How does a small protein hold on to a surface where small alanines lie beside a bulky tryptophan, with charged side chains close by? It has to cover nonpolar groups of very different sizes without stranding the polar ones away from water. That is the problem posed by this largely helical site on a bacterial DUF3037 domain-containing protein.

Here is the target: MAELFEYALVRVVPRVERGECMNVGVLLWCQGAGYLELRCLLDGDRLAALDPFLDLGAVRTHLDALHKVCVGGPAAGAAGVMSPGERFRWLTAPRSTVVQTSPVHTGVTADPAAELDHLVDVLVDRQRPPGGTAG

And here is our starting minibinder, 75 residues long: GKMTLKEFLKKYEDPIEEALKNLSPEQRKVYKKYFKKAAEVAIERGNETLFLDFLIFAPEYPPGEFEKFMDELLQ

Here is the predicted structure of the unmutated complex.
Amino acid sequence: MAELFEYALVRVVPRVERGECMNVGVLLWCQGAGYLELRCLLDGDRLAALDPFLDLGAVRTHLDALHKVCVGGPAAGAAGVMSPGERFRWLTAPRSTVVQTSPVHTGVTADPAAELDHLVDVLVDRQRPPGGTAG
Amino acid sequence: GKMTLKEFLKKYEDPIEEALKNLSPEQRKVYKKYFKKAAEVAIERGNETLFLDFLIFAPEYPPGEFEKFMDELLQ
């Protein structure tokens, strides 16, 4: 049965004032399946080409923290008191930090985990449109 | 107007309590250093996401890297 899902791209914006970014992951929420998950694919060489002064260690730390928030429970720290839907809304709130998300997009899927893998393959791994819209 | 600091901390008491449960001594020191500032800036800007970002991400950073994150967050 196909269910409504929401997703956002996870982006690294090395110099927030410049606005240049690279997609590094996908965050997906499917309420009907209780599925909240983050998948990242971090290409250090491409990020260094975008900005050689980027602190990649800090980026990895932040992405690890986002993943823990998706897992929930004790791993999520303070976010553990929030429902998965509340965590998704907080994770996708607009920010002016080095790690940000795109606007939220919607779709339908019968398999949220397969959909997440597909979105990473199409939007992160093979295509890096500058400032482009996720579909 | 704006929410007082006392009212703000009451509103977020459950996530604050959860954040404090399992902090190492090093993490607790960093938390105490920035806690009031993060709350005050969140109130001033009307941006409660900022405070939650502080609560959730602060324990994940080594102290030196956390200060860079806080500078970025509070700018």
């Amino acid at each position: 049965m196909a269910e409504l899902f929401e997703y956002a791209l996870v982006r690294v914006v090395p110099r927030v004032e410049r606005g240049e970014c690279m997609n590094v992951g996908v965050l997906l929420w499917c309420q009907g399946a209780g599925y909240l998950e983050l998948r990242c694919l971090l290409d250090g060489d491409r990020l260094a080409a975008l900005d050689p002064f980027l602190d990649l260690g800090a980026v990895r730390t932040h992405l690890d923290a986002l993943h823990k928030v998706c897992v929930g429970g004790p791993a999520a720290g303070a976010a553990g008191v929030m429902s998965p839907g509340e965590r998704f809304r907080w994770l996708t709130a607009p920010r002016s930090t080095v790690v940000q998300t795109s606007p939220v997009h919607t779709g339908v899927t019968a398999d949220p985990a397969a959909e997440l893998d597909h979105l990473v393959d199409v939007l992160v791994d093979r295509q890096r449109p500058p400032g482009g819209t996720a579909g | 107007g704006k929410m007082t600091l006392k009212e703000f901390l009451k509103k977020y008491e459950d996530p604050i309590e959860e954040a404090l449960k399992n902090l190492s001594p090093e993490q607790r020191k960093v938390y105490k250093k920035y806690f009031k500032k993060a709350a005050e800036v969140a109130i001033e800007r009307g941006n409660e996401t900022l405070f939650l970002d502080f609560l959730i991400f602060a324990p994940e950073y080594p102290p030196g890297e956390f200060e860079k994150f806080m500078d970025e967050l509070l700018q």

Every structure and every effect on binding you will meet is computed, not measured.

At the outset, the binder's third helix supplies most of the interface. Its Leu52, Ile56 and Phe57 gather around the target's Trp90, while its Asp53 hydrogen-bonds to that tryptophan and forms a salt bridge with the target's Arg95. The first and fourth helices add further contacts. At each step, a script makes replacements in the best design so far, which I call the parent sequence.

We begin with Asp14Ser/Glu60Ala, and this variant's predicted grip on the target is looser than before. In the parent sequence, Asp14 only grazes the target's Val81, whereas Glu60 lies against target Ala65 and pairs with target Lys68. Alanine may be too short to reach either neighbor, but the variant has no reliable modelled position in which to check.

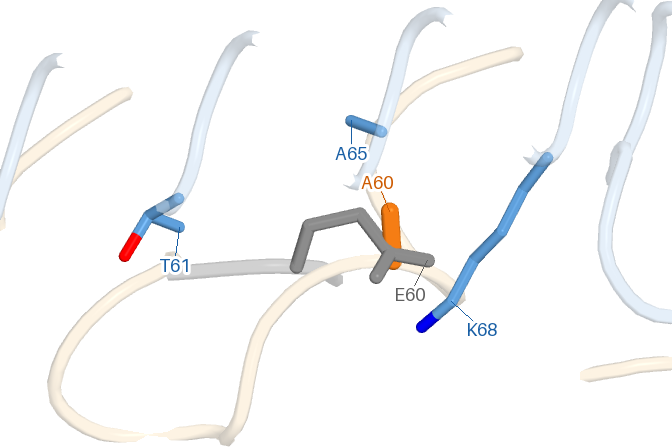
Glu60Ala, with the old side chain in gray, the new one in orange, and target Thr61, Ala65 and Lys68 in blue. Only one of the repeated predictions is pictured each time, with dashes for its possible hydrogen bonds; the text goes by what most predictions agree on, which may be fewer bonds.

Next comes Pro15Met/Thr49Phe, which is predicted to be highly favorable for binding. On the first helix, proline meets only the target's Val81, while methionine also reaches its Ala78 and Met82. On the third, threonine lies against target Ala93 and Arg95, while phenylalanine settles against Ala93 and Trp90. The binder's Ile56 loses touch with target Ala78, but broader nonpolar coverage plausibly outweighs that. We cannot divide the credit, and both replacements enter the parent sequence.

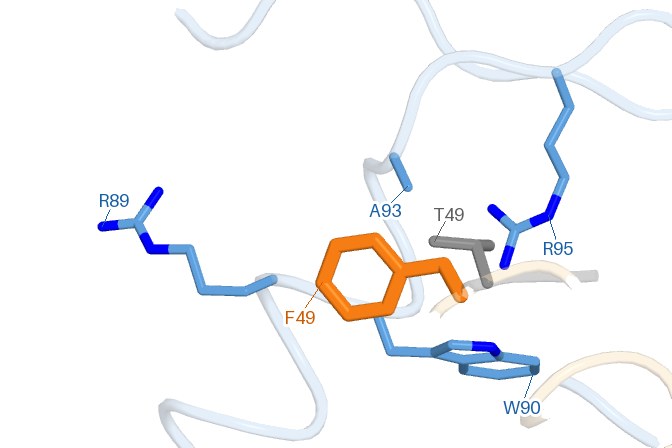
Thr49Phe beside target Arg89, Trp90, Ala93 and Arg95.

With Leu52Ser/Phe57Gln, computed binding strength seems far lower than for the parent sequence. Leu52 rests on the target's Trp90, and Phe57 fits among its His62, Ala65, Leu66 and Trp90. The variant cannot be placed with confidence. Polar groups are costly to take out of water, so serine and glutamine probably make poor covers for this patch.

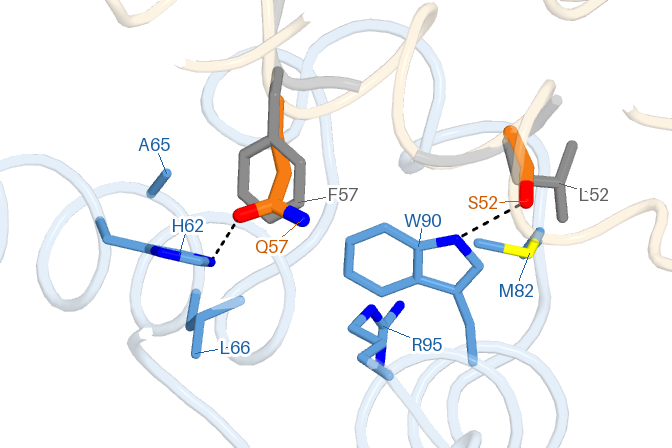
Leu52Ser/Phe57Gln among target His62, Ala65, Leu66 and Trp90.

For Asp53Ser/Glu60Leu, the predicted affinity declines sharply. Serine hardly reaches the target's Trp90 and Arg95, so aspartate's hydrogen bond and salt bridge disappear. Leucine gives up the charge pairing with target Lys68, though it lies against that residue and Ala65. I suspect the loss at binder position 53, where little takes the place of the old contacts, but this step cannot separate the two.

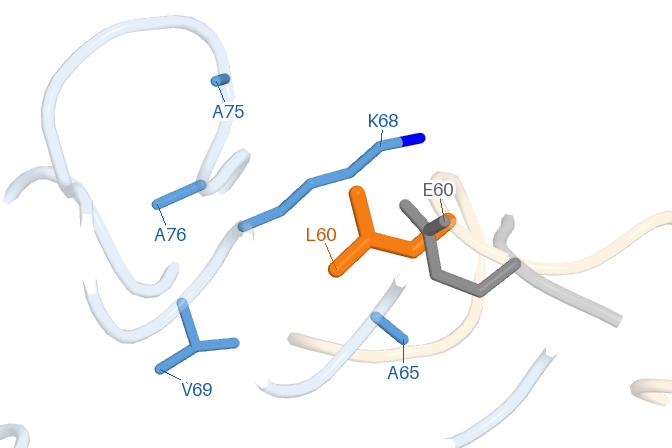
Glu60Leu near target Ala65, Lys68 and Ala76.

The Glu60His/Tyr61Arg variant's modelled grip is much looser than that of the parent sequence. Histidine contacts the target's Ala65 and Lys68 without glutamate's salt bridge. Arginine, in the loop after the binder's third helix, preserves tyrosine's hydrogen bond to target His62. Removing a negative charge and adding a positive one near a target lysine may be the trouble.

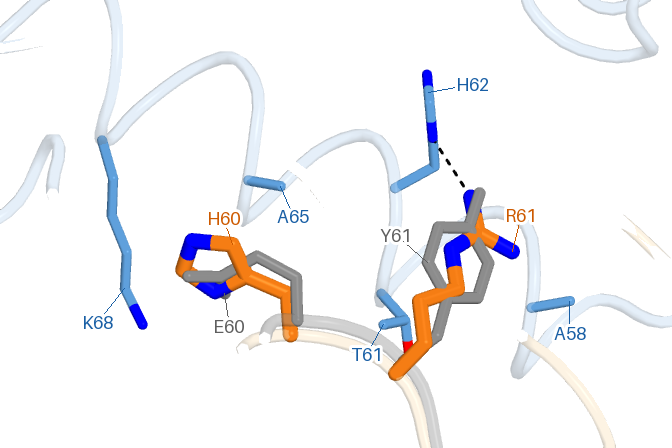
Glu60His/Tyr61Arg facing target Thr61, His62, Ala65 and Lys68.

Glu18Val/Asp53Tyr is expected to be very unfavorable for binding. Glu18, on the first helix, normally lies along the target's Ala78 and Val81, and valine is shorter. Tyrosine puts a large neutral ring where a compact carboxylate engages target Trp90 and Arg95. No dependable complex emerges, so crowding and lost charge pairing remain inferences.

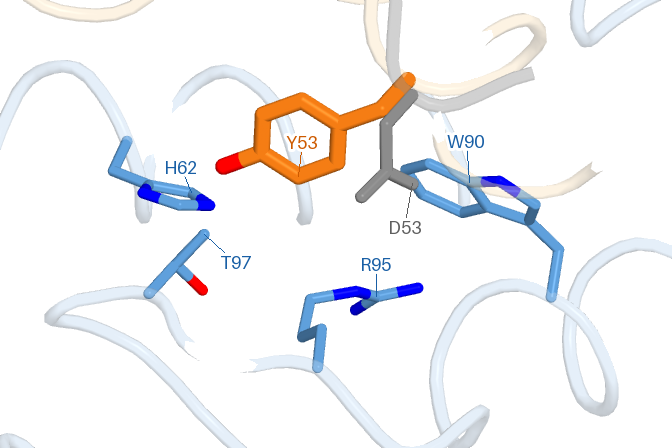
Asp53Tyr with target His62, Trp90, Arg95 and Thr97.

Now take Asp53Leu/Tyr61Trp, whose predicted binding strength falls far below that of the parent sequence. Leucine is roughly aspartate's shape, but can make neither the hydrogen bond to target Trp90 nor the salt bridge to target Arg95. Tryptophan, meanwhile, replaces the tyrosine that bonds to target His62. Either change could hurt, and the variant's placement is too uncertain to tell us more.

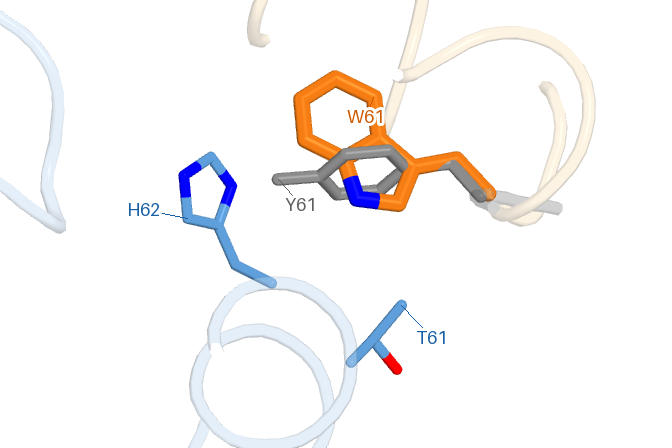
Tyr61Trp, laid onto the earlier design's pose, beside target Thr61 and His62.

For Ile56Val/Phe69Thr, the computed affinity declines. Valine retains isoleucine's contacts with the target's Ala79 and Trp90, and even adds Ala78. On the fourth helix, however, Phe69 leans on target His62, and threonine finds no lasting partner. Losing that aromatic cover is the more visible explanation, although the smaller valine may also fill its space less well.

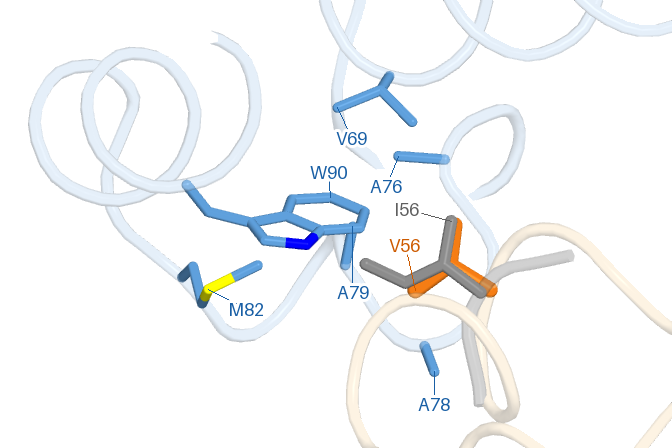
Ile56Val among target Ala78, Ala79, Met82 and Trp90.

Asp53Glu/Glu60Tyr gives a far looser predicted hold on the target. Glutamate at binder position 53 keeps the salt bridge to target Arg95 but loses the hydrogen bond to Trp90. Tyrosine trades the salt bridge with target Lys68 for contact along that side chain and a hydrogen bond to the backbone of target Ala75. Conserving a charge need not conserve geometry: glutamate's extra methylene may misplace the carboxylate.

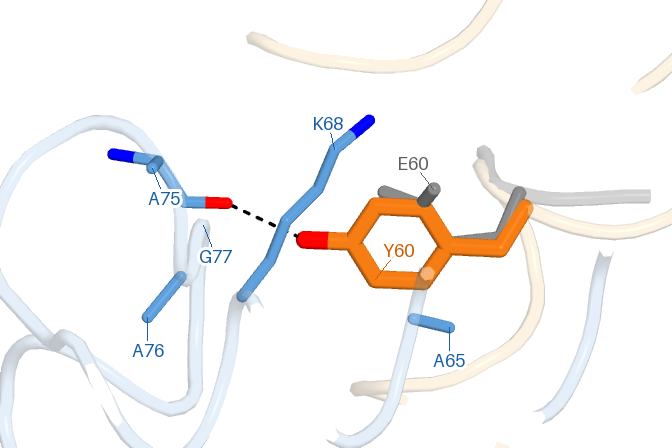
Glu60Tyr near target Ala65, Lys68 and Ala75.

Our next step, Glu18Tyr/Leu52Trp, is computed to be unfavorable for binding. Tyrosine keeps glutamate's contact with the target's Val81 but lets go of Ala78. Tryptophan extends beyond leucine's partner, target Trp90, to Met82 and Glu86. The wider footprint brings no net gain, perhaps because the large rings fit less comfortably, though the contacts do not settle it.

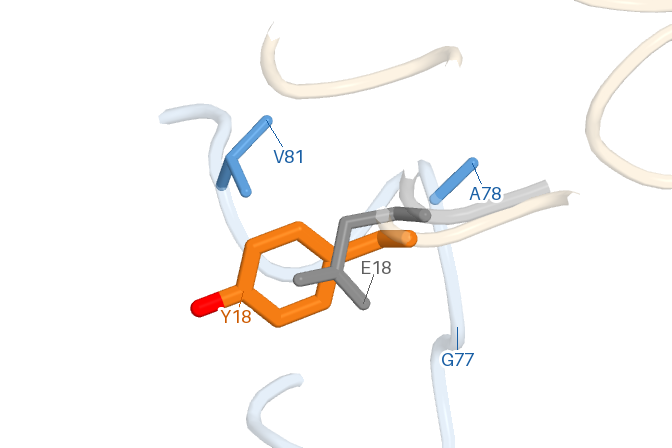
Glu18Tyr beside target Gly77, Ala78 and Val81.

Modelled binding strength for Asp53Glu/Leu55Met seems much lower than for the parent sequence. Methionine, like leucine before it, only skims the target's Ala78. Glutamate again pairs with target Arg95 without bonding to Trp90. Elsewhere, binder Phe57 loses target Leu66, and binder Tyr61 loses its hydrogen bond to target His62, suggesting that a small mismatch spreads along the interface.

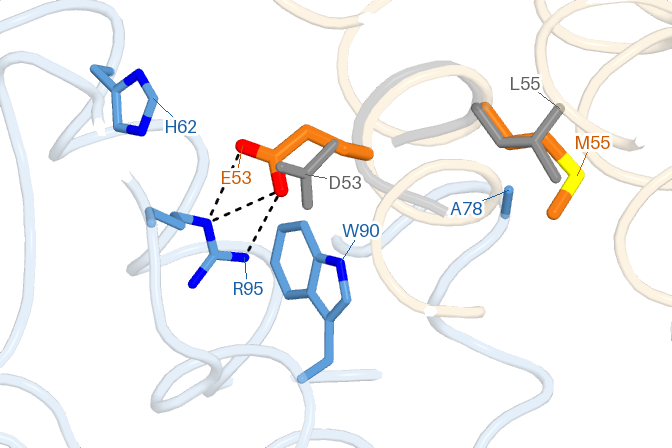
Asp53Glu/Leu55Met with target His62, Ala78, Trp90 and Arg95.

For Leu52Tyr/Phe69Tyr, the expected affinity drops steeply. Tyr52 stays on the target's Trp90 and gains Met82, but the binder's Met15 loses that same methionine. Tyr69 only brushes target His62 and Thr97, where phenylalanine rests properly against the histidine. One reading is that a ring at binder position 52 displaces a neighbor and disturbs how the binder sits.

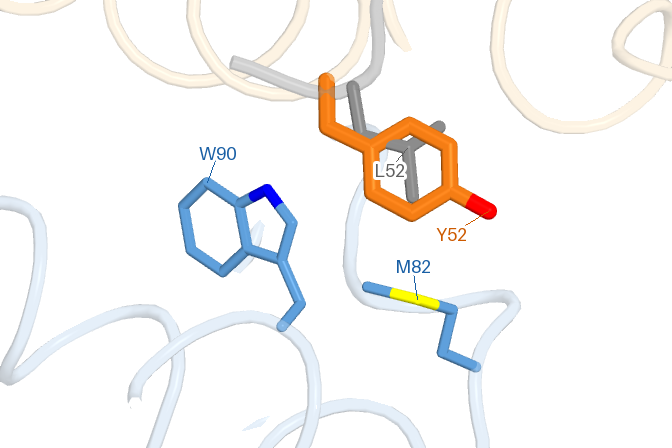
Leu52Tyr next to target Met82 and Trp90.

The Glu18Leu/Asp53Leu variant's grip is predicted to be much looser than before. Leucine might seem a reasonable match for Glu18's nonpolar partners, target Ala78 and Val81. At binder position 53, though, it again removes the carboxylate that serves target Trp90 and Arg95. That is my likelier suspect, with no trustworthy bound arrangement to confirm it.

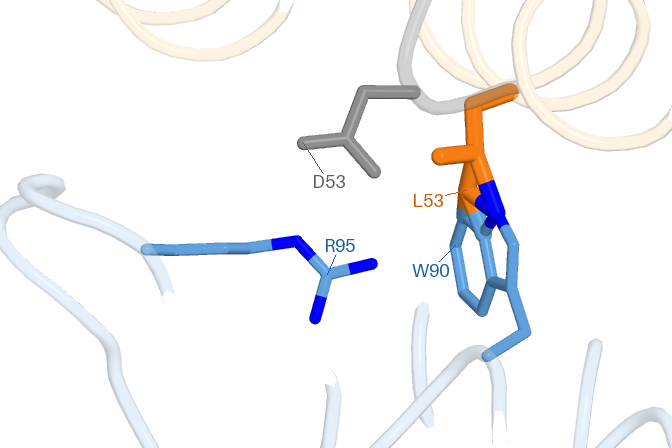
Asp53Leu facing target Trp90 and Arg95.

Ala19Phe/Phe49Ala is strongly unfavorable for predicted binding. Binder position 19 makes only glancing contact with the target's Ala78, whether it holds alanine or phenylalanine. At position 49, shrinking the ring to a methyl group nearly abolishes contact with target Trp90 and Ala93. An aromatic ring apparently earns its place only where it has a surface to cover.

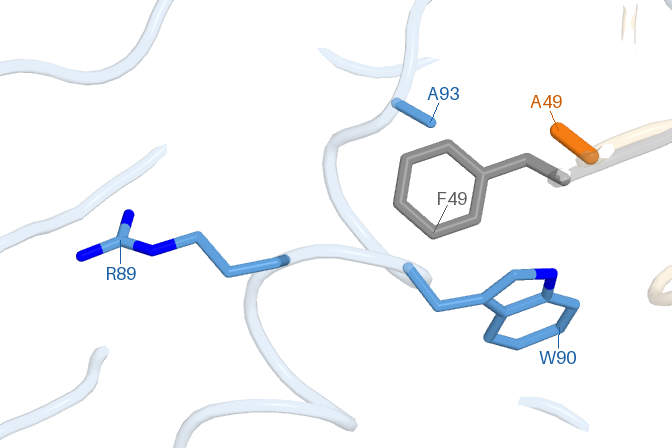
Phe49Ala beside target Arg89, Trp90 and Ala93.

With Met15Phe/Ile56Leu, computed binding strength looks far lower than for the parent sequence. Flexible Met15 follows the target's Ala78, Val81 and Met82, while Ile56 sits against its Ala79 and Trp90. Both replacements remain hydrophobic, so shape is the likely issue: a rigid ring in one case, a shifted branch in the other. Where this variant would sit is unresolved.

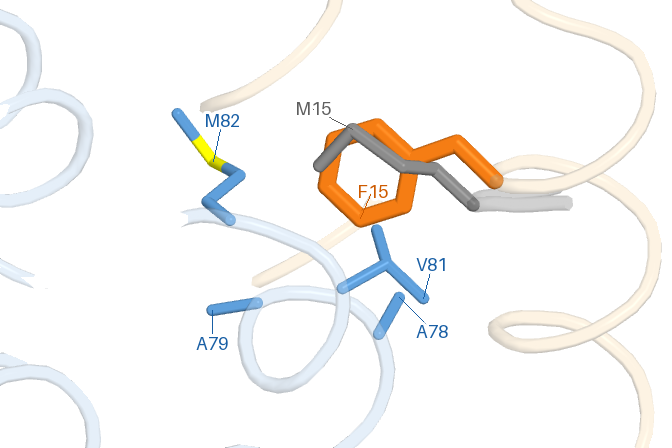
Met15Phe among target Ala78, Ala79, Val81 and Met82.

For Leu55Phe/Ile56Val, the modelled affinity declines greatly. Leu55 scarcely meets the target's Ala78, and we have already seen valine preserve Ile56's contacts with target Ala79 and Trp90. Added bulk beside a trimmed side chain might unsettle the third helix, but no convincing complex is found, and the old contacts do not explain so large a loss.

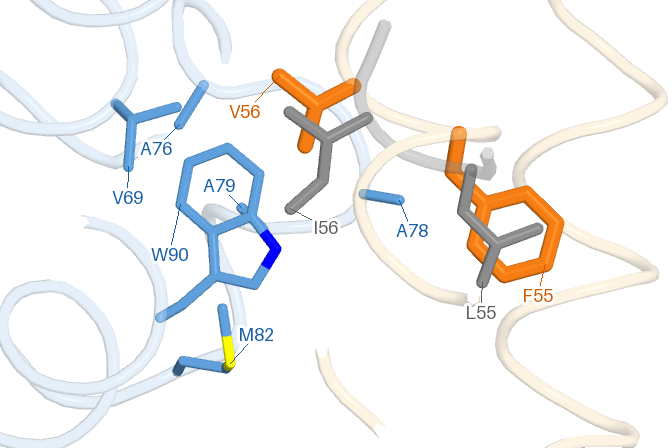
Leu55Phe/Ile56Val near target Ala76, Ala78, Ala79 and Trp90.

The Glu60Leu/Tyr61Met variant's predicted grip is tighter than before. Leucine gives up the salt bridge to the target's Lys68 and lies across its Ala65, Lys68 and Ala76. Methionine exchanges the hydrogen bond to target His62 for close contact with Thr61 and His62. On the fourth helix, binder Glu65 now meets target Thr61, and the binder's own Lys68 regains a salt bridge to target Asp55.

Alanines and the hydrocarbon stem of a lysine plausibly welcome a nonpolar partner. Recall that the same leucine fares badly alongside Asp53Ser, so a paired result is no verdict on each member. Leu60 and Met61 both join the parent sequence.

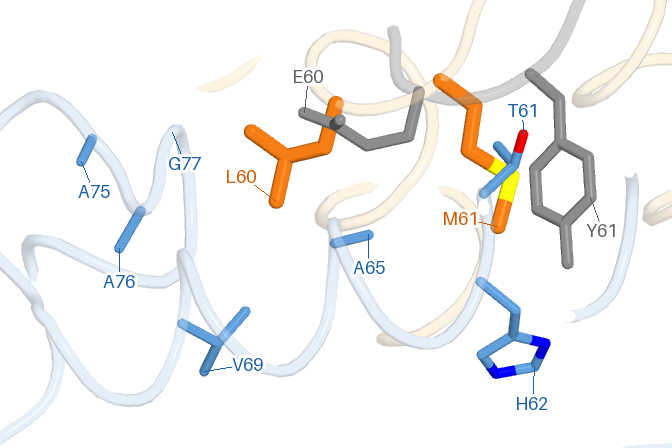
Glu60Leu/Tyr61Met with target Thr61, His62, Ala65 and Ala76.

Pro59Ser/Phe69Tyr is computed to be favorable for binding. Proline lightly touches the target's Gly77 and Ala78, and serine only Gly77. Tyrosine covers target His62 and Thr97, just as phenylalanine now does, so the contacts offer little explanation. Serine restores a backbone amide hydrogen and may ease the end of the third helix, but its effect is not isolated. Both replacements are carried forward.

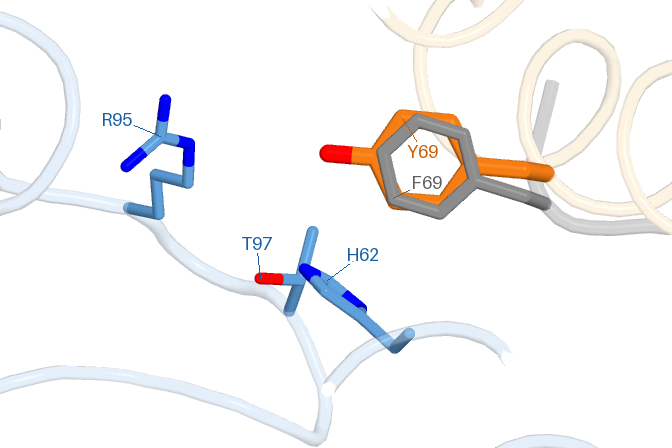
Phe69Tyr beside target His62, Arg95 and Thr97.

For Lys37Arg/Asp53Thr, predicted binding strength seems lower than for the parent sequence. Position 37, on the binder's second helix, has no persistent target contact with either side chain. Threonine keeps the hydrogen bond to target Trp90 and nestles against it, but has no charge for Arg95. Binder Phe49 gains contact with that arginine, and binder Pro62 with target Thr61, apparently without making up for the salt bridge.

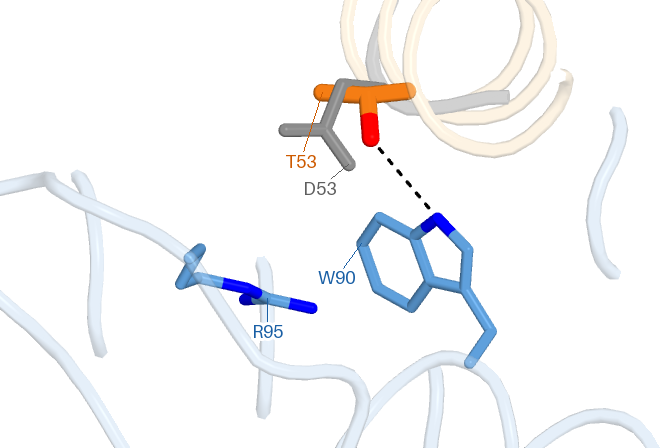
Asp53Thr facing target Trp90 and Arg95.

The best design overall therefore carries Pro15Met/Thr49Phe/Pro59Ser/Glu60Leu/Tyr61Met/Phe69Tyr. It is predicted to bind far better than the starting design, and its interface is modelled with confidence.

Here is its sequence: GKMTLKEFLKKYEDMIEEALKNLSPEQRKVYKKYFKKAAEVAIERGNEFLFLDFLIFASLMPPGEFEKYMDELLQ

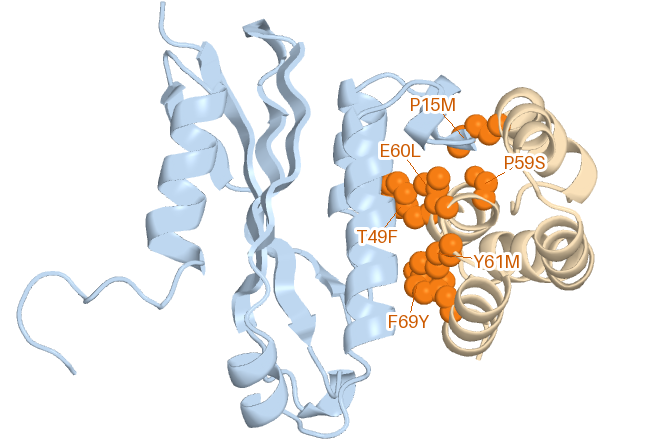
The whole final complex, with the target in pale blue, the binder in pale orange, and side chains that differ from the start as orange spheres.

So what does this target want from a binder? The predictions favor a hydrophobic collar around its Trp90, made from the binder's Phe49, Leu52, Ile56 and Phe57. Beside that collar they favor Asp53, the only residue tried there that is modelled both to bond to target Trp90 and to pair with target Arg95. Glutamate keeps just the salt bridge, and threonine just the hydrogen bond.

Farther out, they favor adaptable nonpolar side chains: binder Met15 over target Ala78, Val81 and Met82, binder Leu60 across target Ala65, Lys68 and Ala76, and binder Met61 against target Thr61 and His62. The binder's Glu18 stays along target Ala78 and Val81, an aromatic ring at its position 69 covers target His62 and Thr97, and its Lys68 pairs with target Asp55.

Because the replacements come in pairs, each single preference is an inference. With that caution, the predictions argue against making the collar smaller or polar, putting large rings at binder positions 15 or 52, and changing either the length or the charge of the binder's Asp53.